The target is a transposase from Methanobrevibacter, possibly a single domain of it.

Target sequence: MVLKDDPIDQQLLVPIDLKNLIPDNHPCYLIQNIVERIDFTDIDDKYRFTAGAHAYSRKMLLRLVLMSSFDGGLSGREVERRSRTDIAYMYLAGMQNPDFRTINRFKVEESELIDETFKKNLFWLLKSRV

Starting minibinder sequence: SKAEEEFRKDAEEAIEKIKKTKDPKERGKIAKEVYNKYKDKIDFDELSDEMMKLMFELFVLLFVKKAKKKQ

Backbone model:
Amino acid sequence: MVLKDDPIDQQLLVPIDLKNLIPDNHPCYLIQNIVERIDFTDIDDKYRFTAGAHAYSRKMLLRLVLMSSFDGGLSGREVERRSRTDIAYMYLAGMQNPDFRTINRFKVEESELIDETFKKNLFWLLKSRV
Amino acid sequence: SKAEEEFRKDAEEAIEKIKKTKDPKERGKIAKEVYNKYKDKIDFDELSDEMMKLMFELFVLLFVKKAKKKQ
């Protein structure tokens, strides 16, 4: 009987596409598609000018918080932890690592930002269906 | 397809249930139950435009802080 090699320290020389590591039909893909249809350009520009040079994209933070809500409403610290260890959260974060304070602040702003954004997009959606 | 039509009906029912539910954890659970029921029956990458708009409404409602009250 021959034991398999233990390649934990082996350096990989191929590009890593996170989608190859995420289960097919994972809800993170649906979240990405949904959020991508929302026009955040004006909001991102406004927030960038007021929040400083290193502010994270509102789209990215929304993707993380939506995934967190789908997973049962995770704490900001758990979302931060998953952005470093869970390939679906890493994908939705674009490999960025917002800390829990940034995530929690976005959650507080979320009801105002989400209300404004969702009312605009929900109204468009309802008009499209009629 | 038949599976997509059943998915649409279940998603519409989930949306109405979520509108009546204030607890974010329960809202997420409702959405997750529909996803789990159809994840092996529906290709979520090939949803029709109509279904994508319905999914947009569902996920938007996950973050409504409180259900809209009419009274």

All structures here are computed rather than measured, so every effect on binding is a prediction.

What happens if we change the binder's lysine 39 to leucine and phenylalanine 56 to tyrosine? Predicted binding is much weaker. In the parent sequence, Lys39 in helix 2 hydrogen-bonds through its backbone to the target's Asn25, and Phe56 in helix 3 rests on the target's Ile34, Ile38 and Asn121. The variant finds no reliable placement. A hydroxyl may fit poorly beside those isoleucines, but either substitution could be responsible.

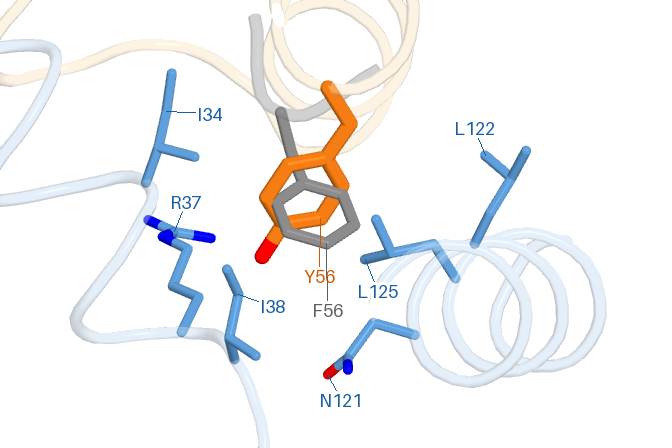
Phenylalanine 56 to tyrosine near the target's Ile34, Ile38 and Asn121, with the old side chain gray, the new one orange and target residues blue. Dashes in these pictures mark polar contacts in a single prediction; some don't hold up in repeat predictions, and the text doesn't count them.

How about tyrosine 35 to lysine, with phenylalanine 44 to leucine in the loop after helix 2? The pair is predicted to be severely damaging. Tyr35 lies against the target's Pro27 and Phe70, and both original residues hydrogen-bond with its Asn25. Lysine offers neither ring nor hydroxyl, which may help explain why no convincing complex forms.

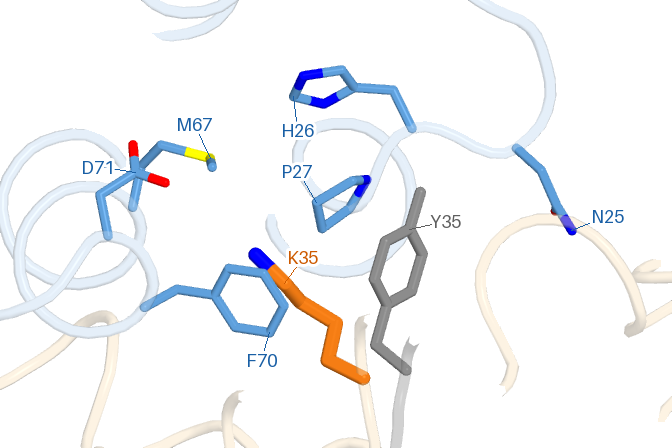
Tyrosine 35 to lysine, overlaid on the parent's pose, near the target's Asn25, Pro27 and Phe70.

Suppose we move bulk along helix 3, with valine 60 to phenylalanine and phenylalanine 63 to alanine? This is predicted to be beneficial. Val60 contacted the target's Phe118, whereas Phe60 also reaches Ile38, Leu62, Leu66 and Ile114. Ala63 only grazes the target's Val65 and Leu66, where the old ring sat. The hydrophobic pocket seems better filled from position 60, perhaps with alanine making room. This variant becomes the parent sequence.

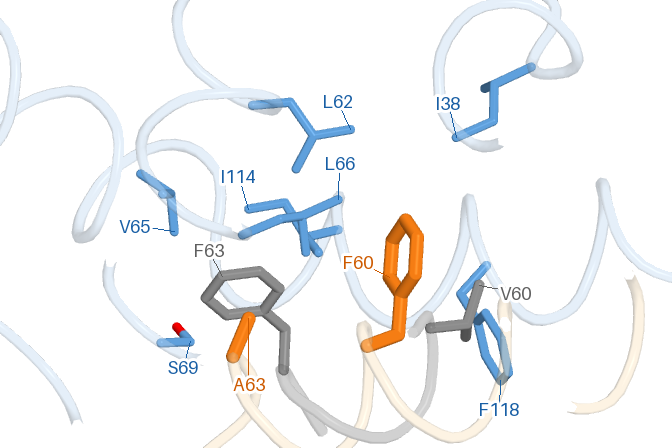
Valine 60 to phenylalanine and phenylalanine 63 to alanine, with the target's Ile38, Leu66, Ile114 and Phe118.

What does lysine 32 to arginine do in helix 2? Predicted binding is stronger. Lysine formed a salt bridge with the target's Asp71. Arginine gives that up and hydrogen-bonds to the backbone of the target's Phe70, still lying against that residue. Its flat guanidinium group plausibly suits this combination, and Arg32 joins the parent sequence.

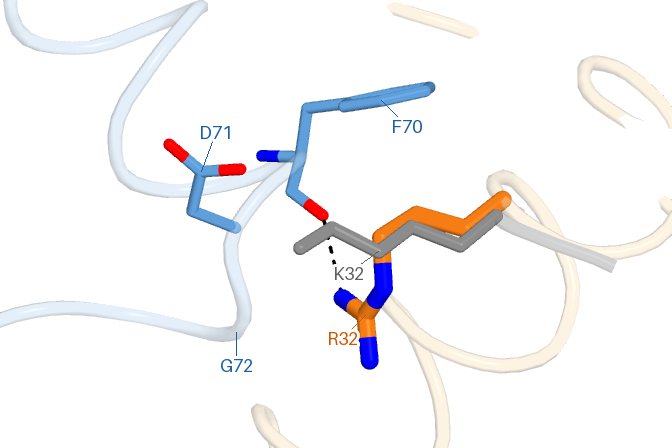
Lysine 32 to arginine beside the target's Phe70 and Asp71.

Next, what of arginine 32 to methionine with phenylalanine 60 to glutamate? These substitutions are predicted to be strongly deleterious, leaving no dependable binding arrangement. Methionine cannot make arginine's hydrogen bond, and glutamate would bring a charge into the target's hydrophobic pocket. Both are likely costs.

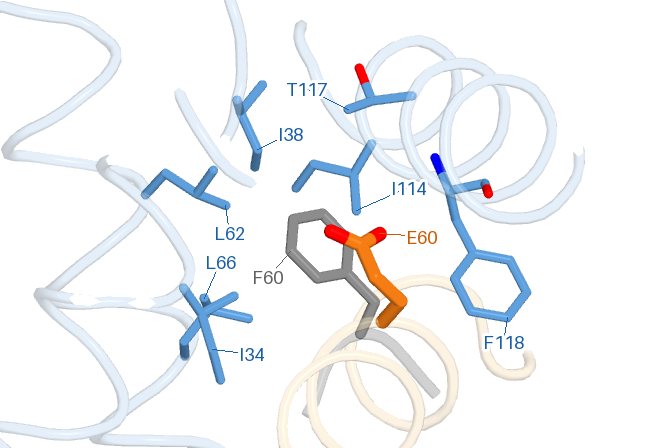
Phenylalanine 60 to glutamate, overlaid on the parent's pose, among the target's Ile38, Leu66 and Phe118.

And arginine 32 to valine, with glutamate 50 to aspartate in helix 3? Predicted binding falls sharply, and the binder's placement becomes uncertain. Glu50 had no lasting contact, so suspicion falls on losing Arg32's hold on the target's Phe70, although aspartate also favors helices less than glutamate does.

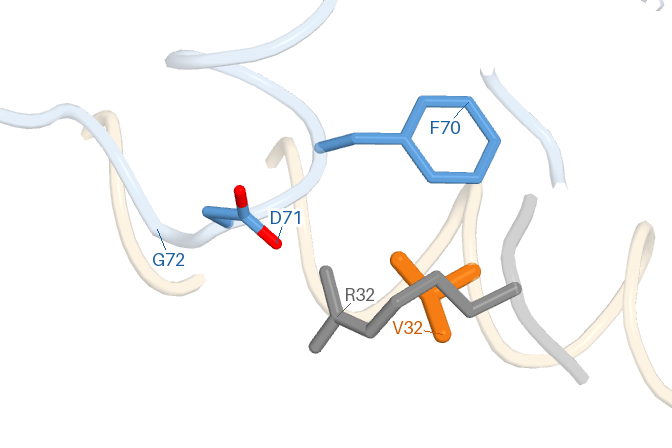
Arginine 32 to valine next to the target's Phe70, Asp71 and Gly72.

How do proline 24 to asparagine in helix 2 and leucine 62 to valine in helix 3 fare? They are predicted to be highly damaging. Pro24 brushed the target's Gly72 and Gly73, and asparagine makes no stable contact. The shorter Val62 keeps the target's Ser69 but loses Phe70. Lost hydrophobic contact, or lost rigidity from proline, may account for the drop.

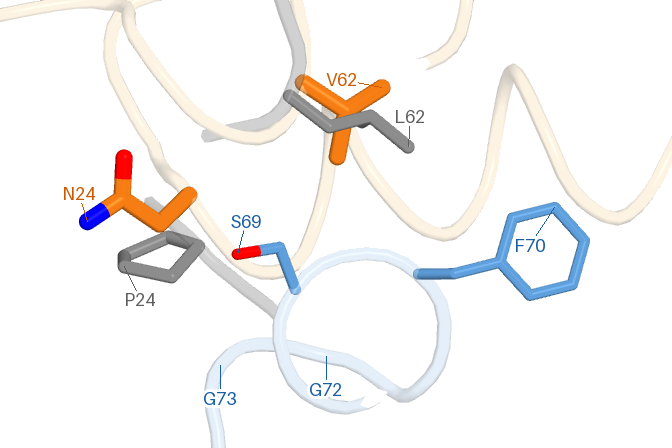
Leucine 62 to valine and proline 24 to asparagine, with the target's Ser69, Phe70, Gly72 and Gly73.

What if we make tyrosine 35 to asparagine and, in the following loop, aspartate 40 to asparagine? Predicted binding is far weaker, with no trustworthy pose. Tyr35 bonded to the backbone of the target's Asn25 and His26 while covering Pro27, Leu30 and Phe70, and Asp40 bonded to Asn25. Asparagine is probably too small and polar to replace the ring.

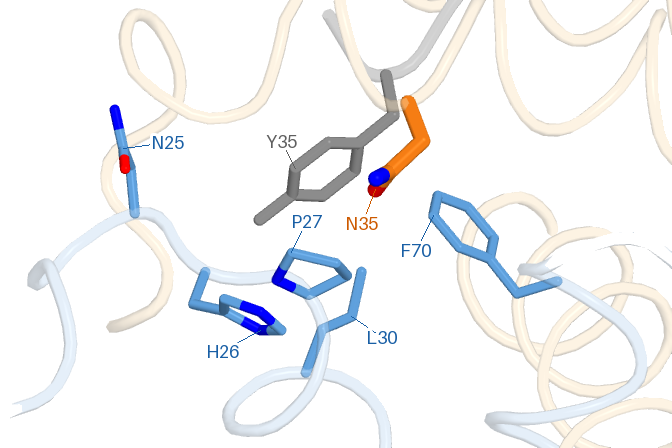
Tyrosine 35 to asparagine, overlaid on the parent's pose, near the target's Asn25, His26 and Phe70.

Now, what about aspartate 40 to asparagine with phenylalanine 59 to tyrosine? This too is predicted to be very deleterious, and the complex is poorly defined. Phe59 in helix 3 nestles among the target's Leu30, Ile31, Ile34 and Phe70, where a hydroxyl might lack a partner. Asn40 appears in both this variant and the previous one, however, so it may share the blame.

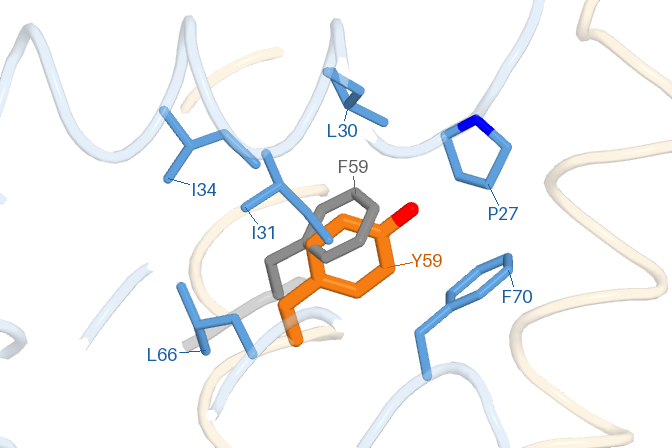
Phenylalanine 59 to tyrosine among the target's Leu30, Ile31, Ile34 and Phe70.

What follows from reversing a charge, glutamate 50 to arginine? It is predicted to be neutral. Neither side chain engages the target consistently, and losing the salt bridge between the binder's Asp49 and the target's Arg37 has no evident net cost. The parent sequence keeps Glu50.

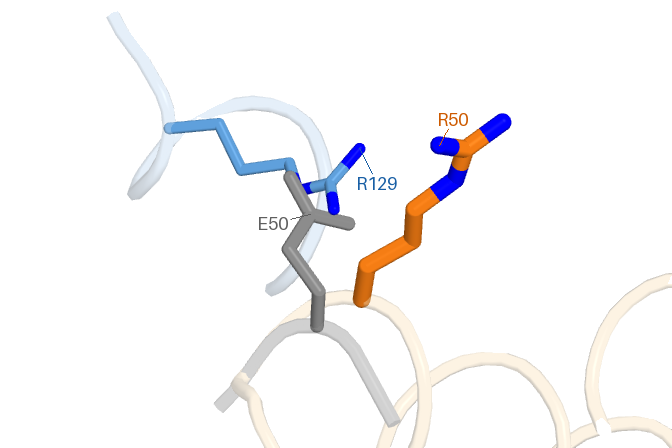
Glutamate 50 to arginine, with the target's Arg129.

Take methionine 52 to glycine and glutamate 57 to leucine, both in helix 3: what do you expect? Predicted binding weakens. Met52 spread over the target's Leu30, Asn33, Ile34 and Arg37, which glycine cannot cover. Leu57 meets the target's Phe118, as glutamate did. Glycine is the likelier cause, since it both removes packing and tends to loosen a helix.

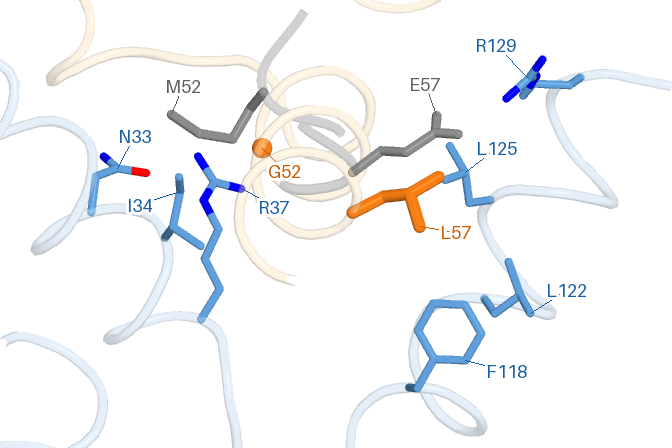
Methionine 52 to glycine and glutamate 57 to leucine, with the target's Ile34, Arg37 and Phe118.

What comes of alanine 31 to serine in helix 2 and lysine 53 to threonine in helix 3? Together they are predicted to be damaging. Ser31 still meets the target's Phe70, and Thr53 sits more firmly on the target's Leu125 than lysine did. The contacts do not explain the loss, though both new residues are poorer helix formers.

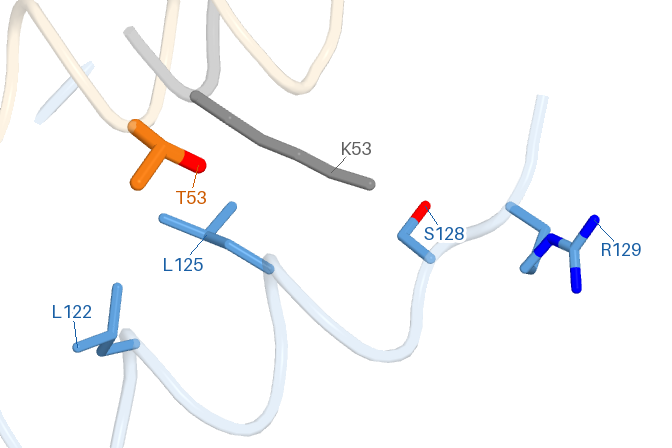
Lysine 53 to threonine near the target's Leu122 and Leu125.

Where do phenylalanine 60 to leucine and leucine 62 to tryptophan take us? To much weaker predicted binding, without a credible docked structure. Leucine may underfill the pocket that Phe60 occupied, while tryptophan may crowd the target's Ser69 and Phe70. We cannot separate the two effects.

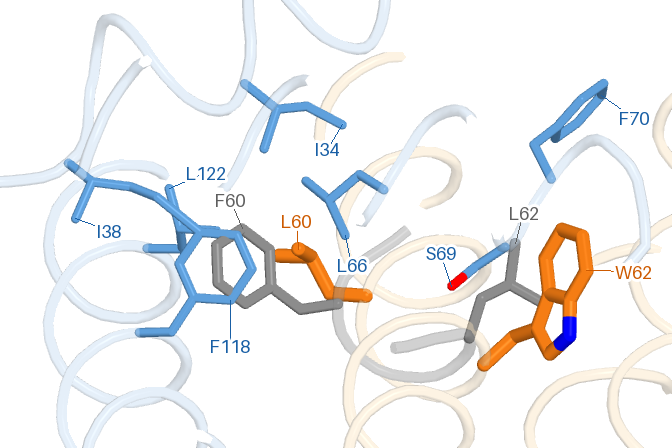
Phenylalanine 60 to leucine and leucine 62 to tryptophan, with the target's Leu66, Ser69, Phe70 and Phe118.

What about phenylalanine 56 to methionine and glutamate 57 to alanine? This pair is predicted to be advantageous. Met56 keeps the target's Ile34 and Asn121 and exchanges Ile38 and Leu125 for Arg37, while Ala57 contacts Asn121 in place of Phe118. Elsewhere, the binder's Glu12 gains a salt bridge to the target's Arg129, and its Glu50 meets the target's Trp124. A flexible chain beside a small one may let helix 3 settle better. Both substitutions enter the parent sequence.

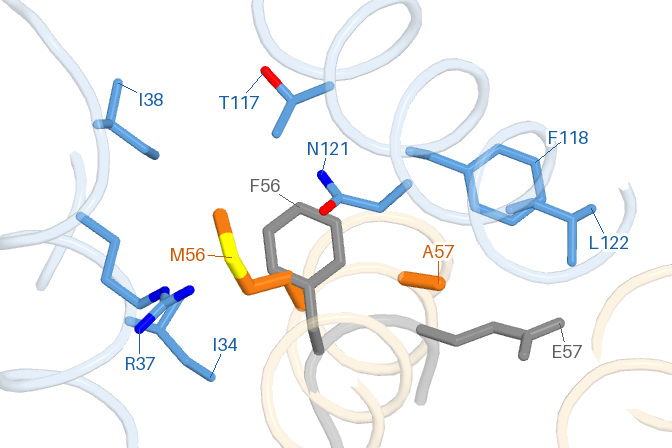
Phenylalanine 56 to methionine and glutamate 57 to alanine, with the target's Ile34, Arg37, Phe118 and Asn121.

How does the design respond to proline 24 to leucine and alanine 63 to leucine? Predicted binding is weaker. Leu24 has no persistent contact, and Leu63 trades the target's Ile114 for Val65 and Leu66. The binder's Glu50 and Leu54 also lose the target's Trp124 and Leu125, respectively. Extra bulk may shift helix 3, though both variants lacking Pro24 have lost ground.

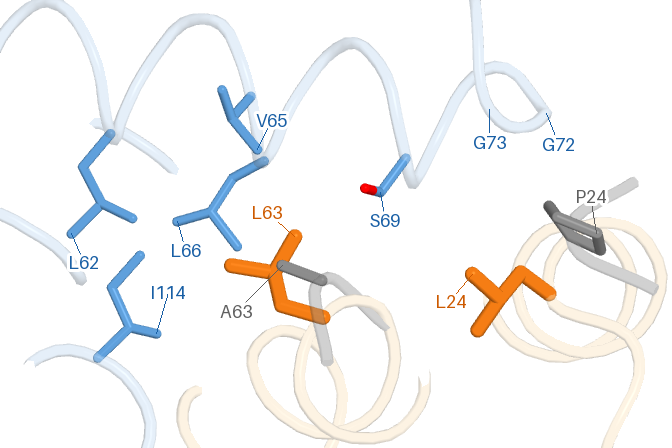
Alanine 63 to leucine and proline 24 to leucine, with the target's Val65, Leu66, Gly72 and Ile114.

And if we try glutamate 12 to aspartate in helix 1, with phenylalanine 60 to tyrosine? The result is predicted to be deleterious. The shorter Asp12 loses the salt bridge to the target's Arg129. Tyr60 hydrogen-bonds to the target's Asp115 and keeps Phe118, but leaves the rest of the pocket. That new bond apparently cannot repay the combined losses.

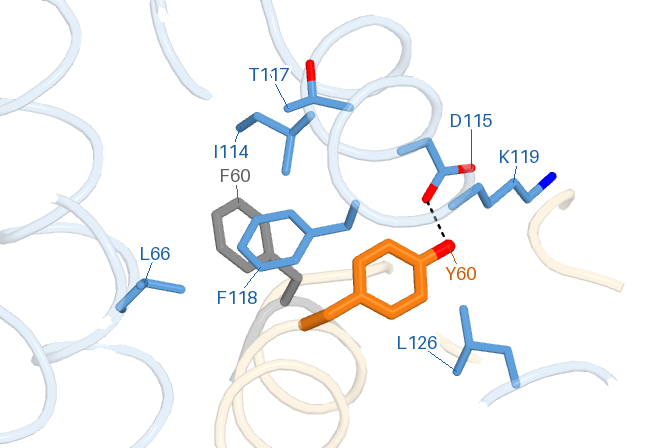
Phenylalanine 60 to tyrosine near the target's Leu66, Asp115 and Phe118.

What do lysine 19 to tryptophan in helix 1 and glycine 28 to isoleucine in helix 2 bring? They are predicted to be severely damaging. Both original residues only skimmed the target. Trp19 now presses on the target's Phe118, Phe123 and Leu126, and Ile28 on its Gly72, but the binder's Ala31 loses the target's Phe70. The added bulk may push the binder out of position.

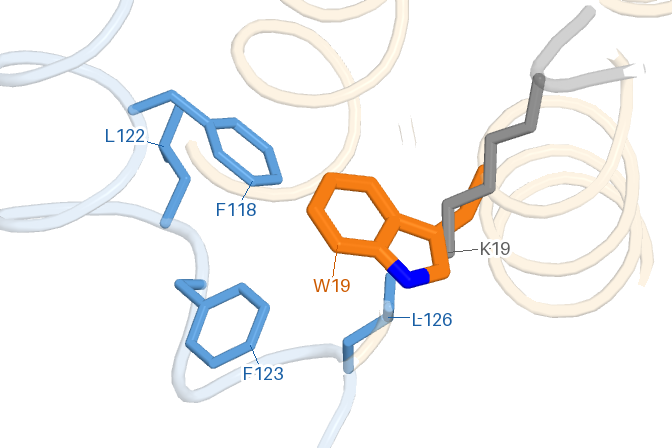
Lysine 19 to tryptophan beside the target's Phe118, Phe123 and Leu126.

What happens with alanine 63 to asparagine and valine 64 to asparagine, where helix 3 ends? Predicted binding declines. Asn63 hydrogen-bonds to the target's Ser69, but both positions lose its Ile114, and position 64 also loses Phe118. Polar amides seem a poor match for this greasy surface.

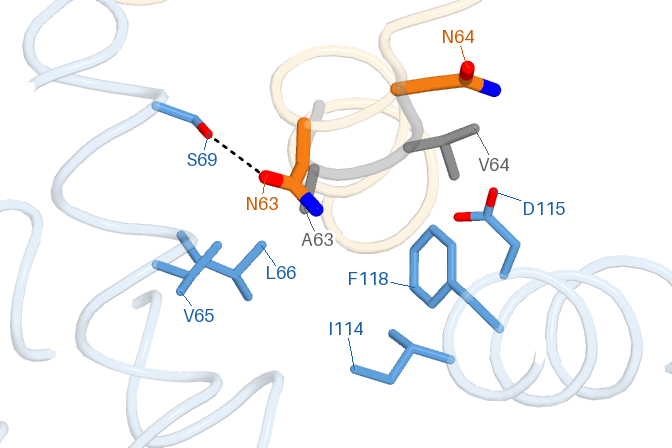
Alanine 63 to asparagine and valine 64 to asparagine, with the target's Ser69, Ile114 and Phe118.

The best design overall carries Arg32, Met56, Ala57, Phe60 and Ala63. It is predicted to bind far more strongly than the start, with a confidently modeled interface.

Final sequence: SKAEEEFRKDAEEAIEKIKKTKDPKERGKIAREVYNKYKDKIDFDELSDEMMKLMMALFFLLAVKKAKKKQ

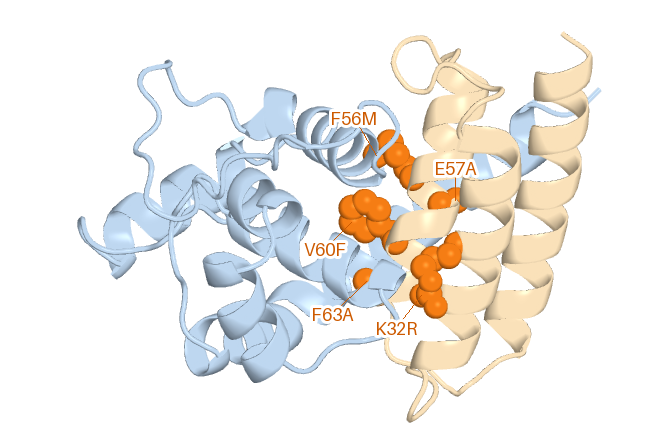
The final complex, with the target pale blue, the binder pale orange and side chains that differ from the start as orange spheres.

So what does this target want? The predictions favor a hydrophobic face on the binder's helix 3. Phe60 fills the pocket lined by the target's Ile38, Leu62, Leu66, Ile114 and Phe118, with small Ala63 and nonpolar Val64 alongside. Phe59 and flexible Met52 and Met56 cover the target's helix from Leu30 to Arg37, and a small Ala57 sits next to them.

Around the target's Phe70, the predictions favor the binder's Ala31, Leu62 and Tyr35, plus an arginine at 32 to hydrogen-bond with the target's backbone. Tyr35 and Asp40 hold the target's Asn25, and a glutamate at 12 reaches its Arg129. They argue against charges or hydroxyls on the buried rings' sites, glycine at 52, replacing Pro24, and added bulk at 19, 28, 62 or 63. Most of these lessons come from paired substitutions, so they are firmer for the pairs than for any one position.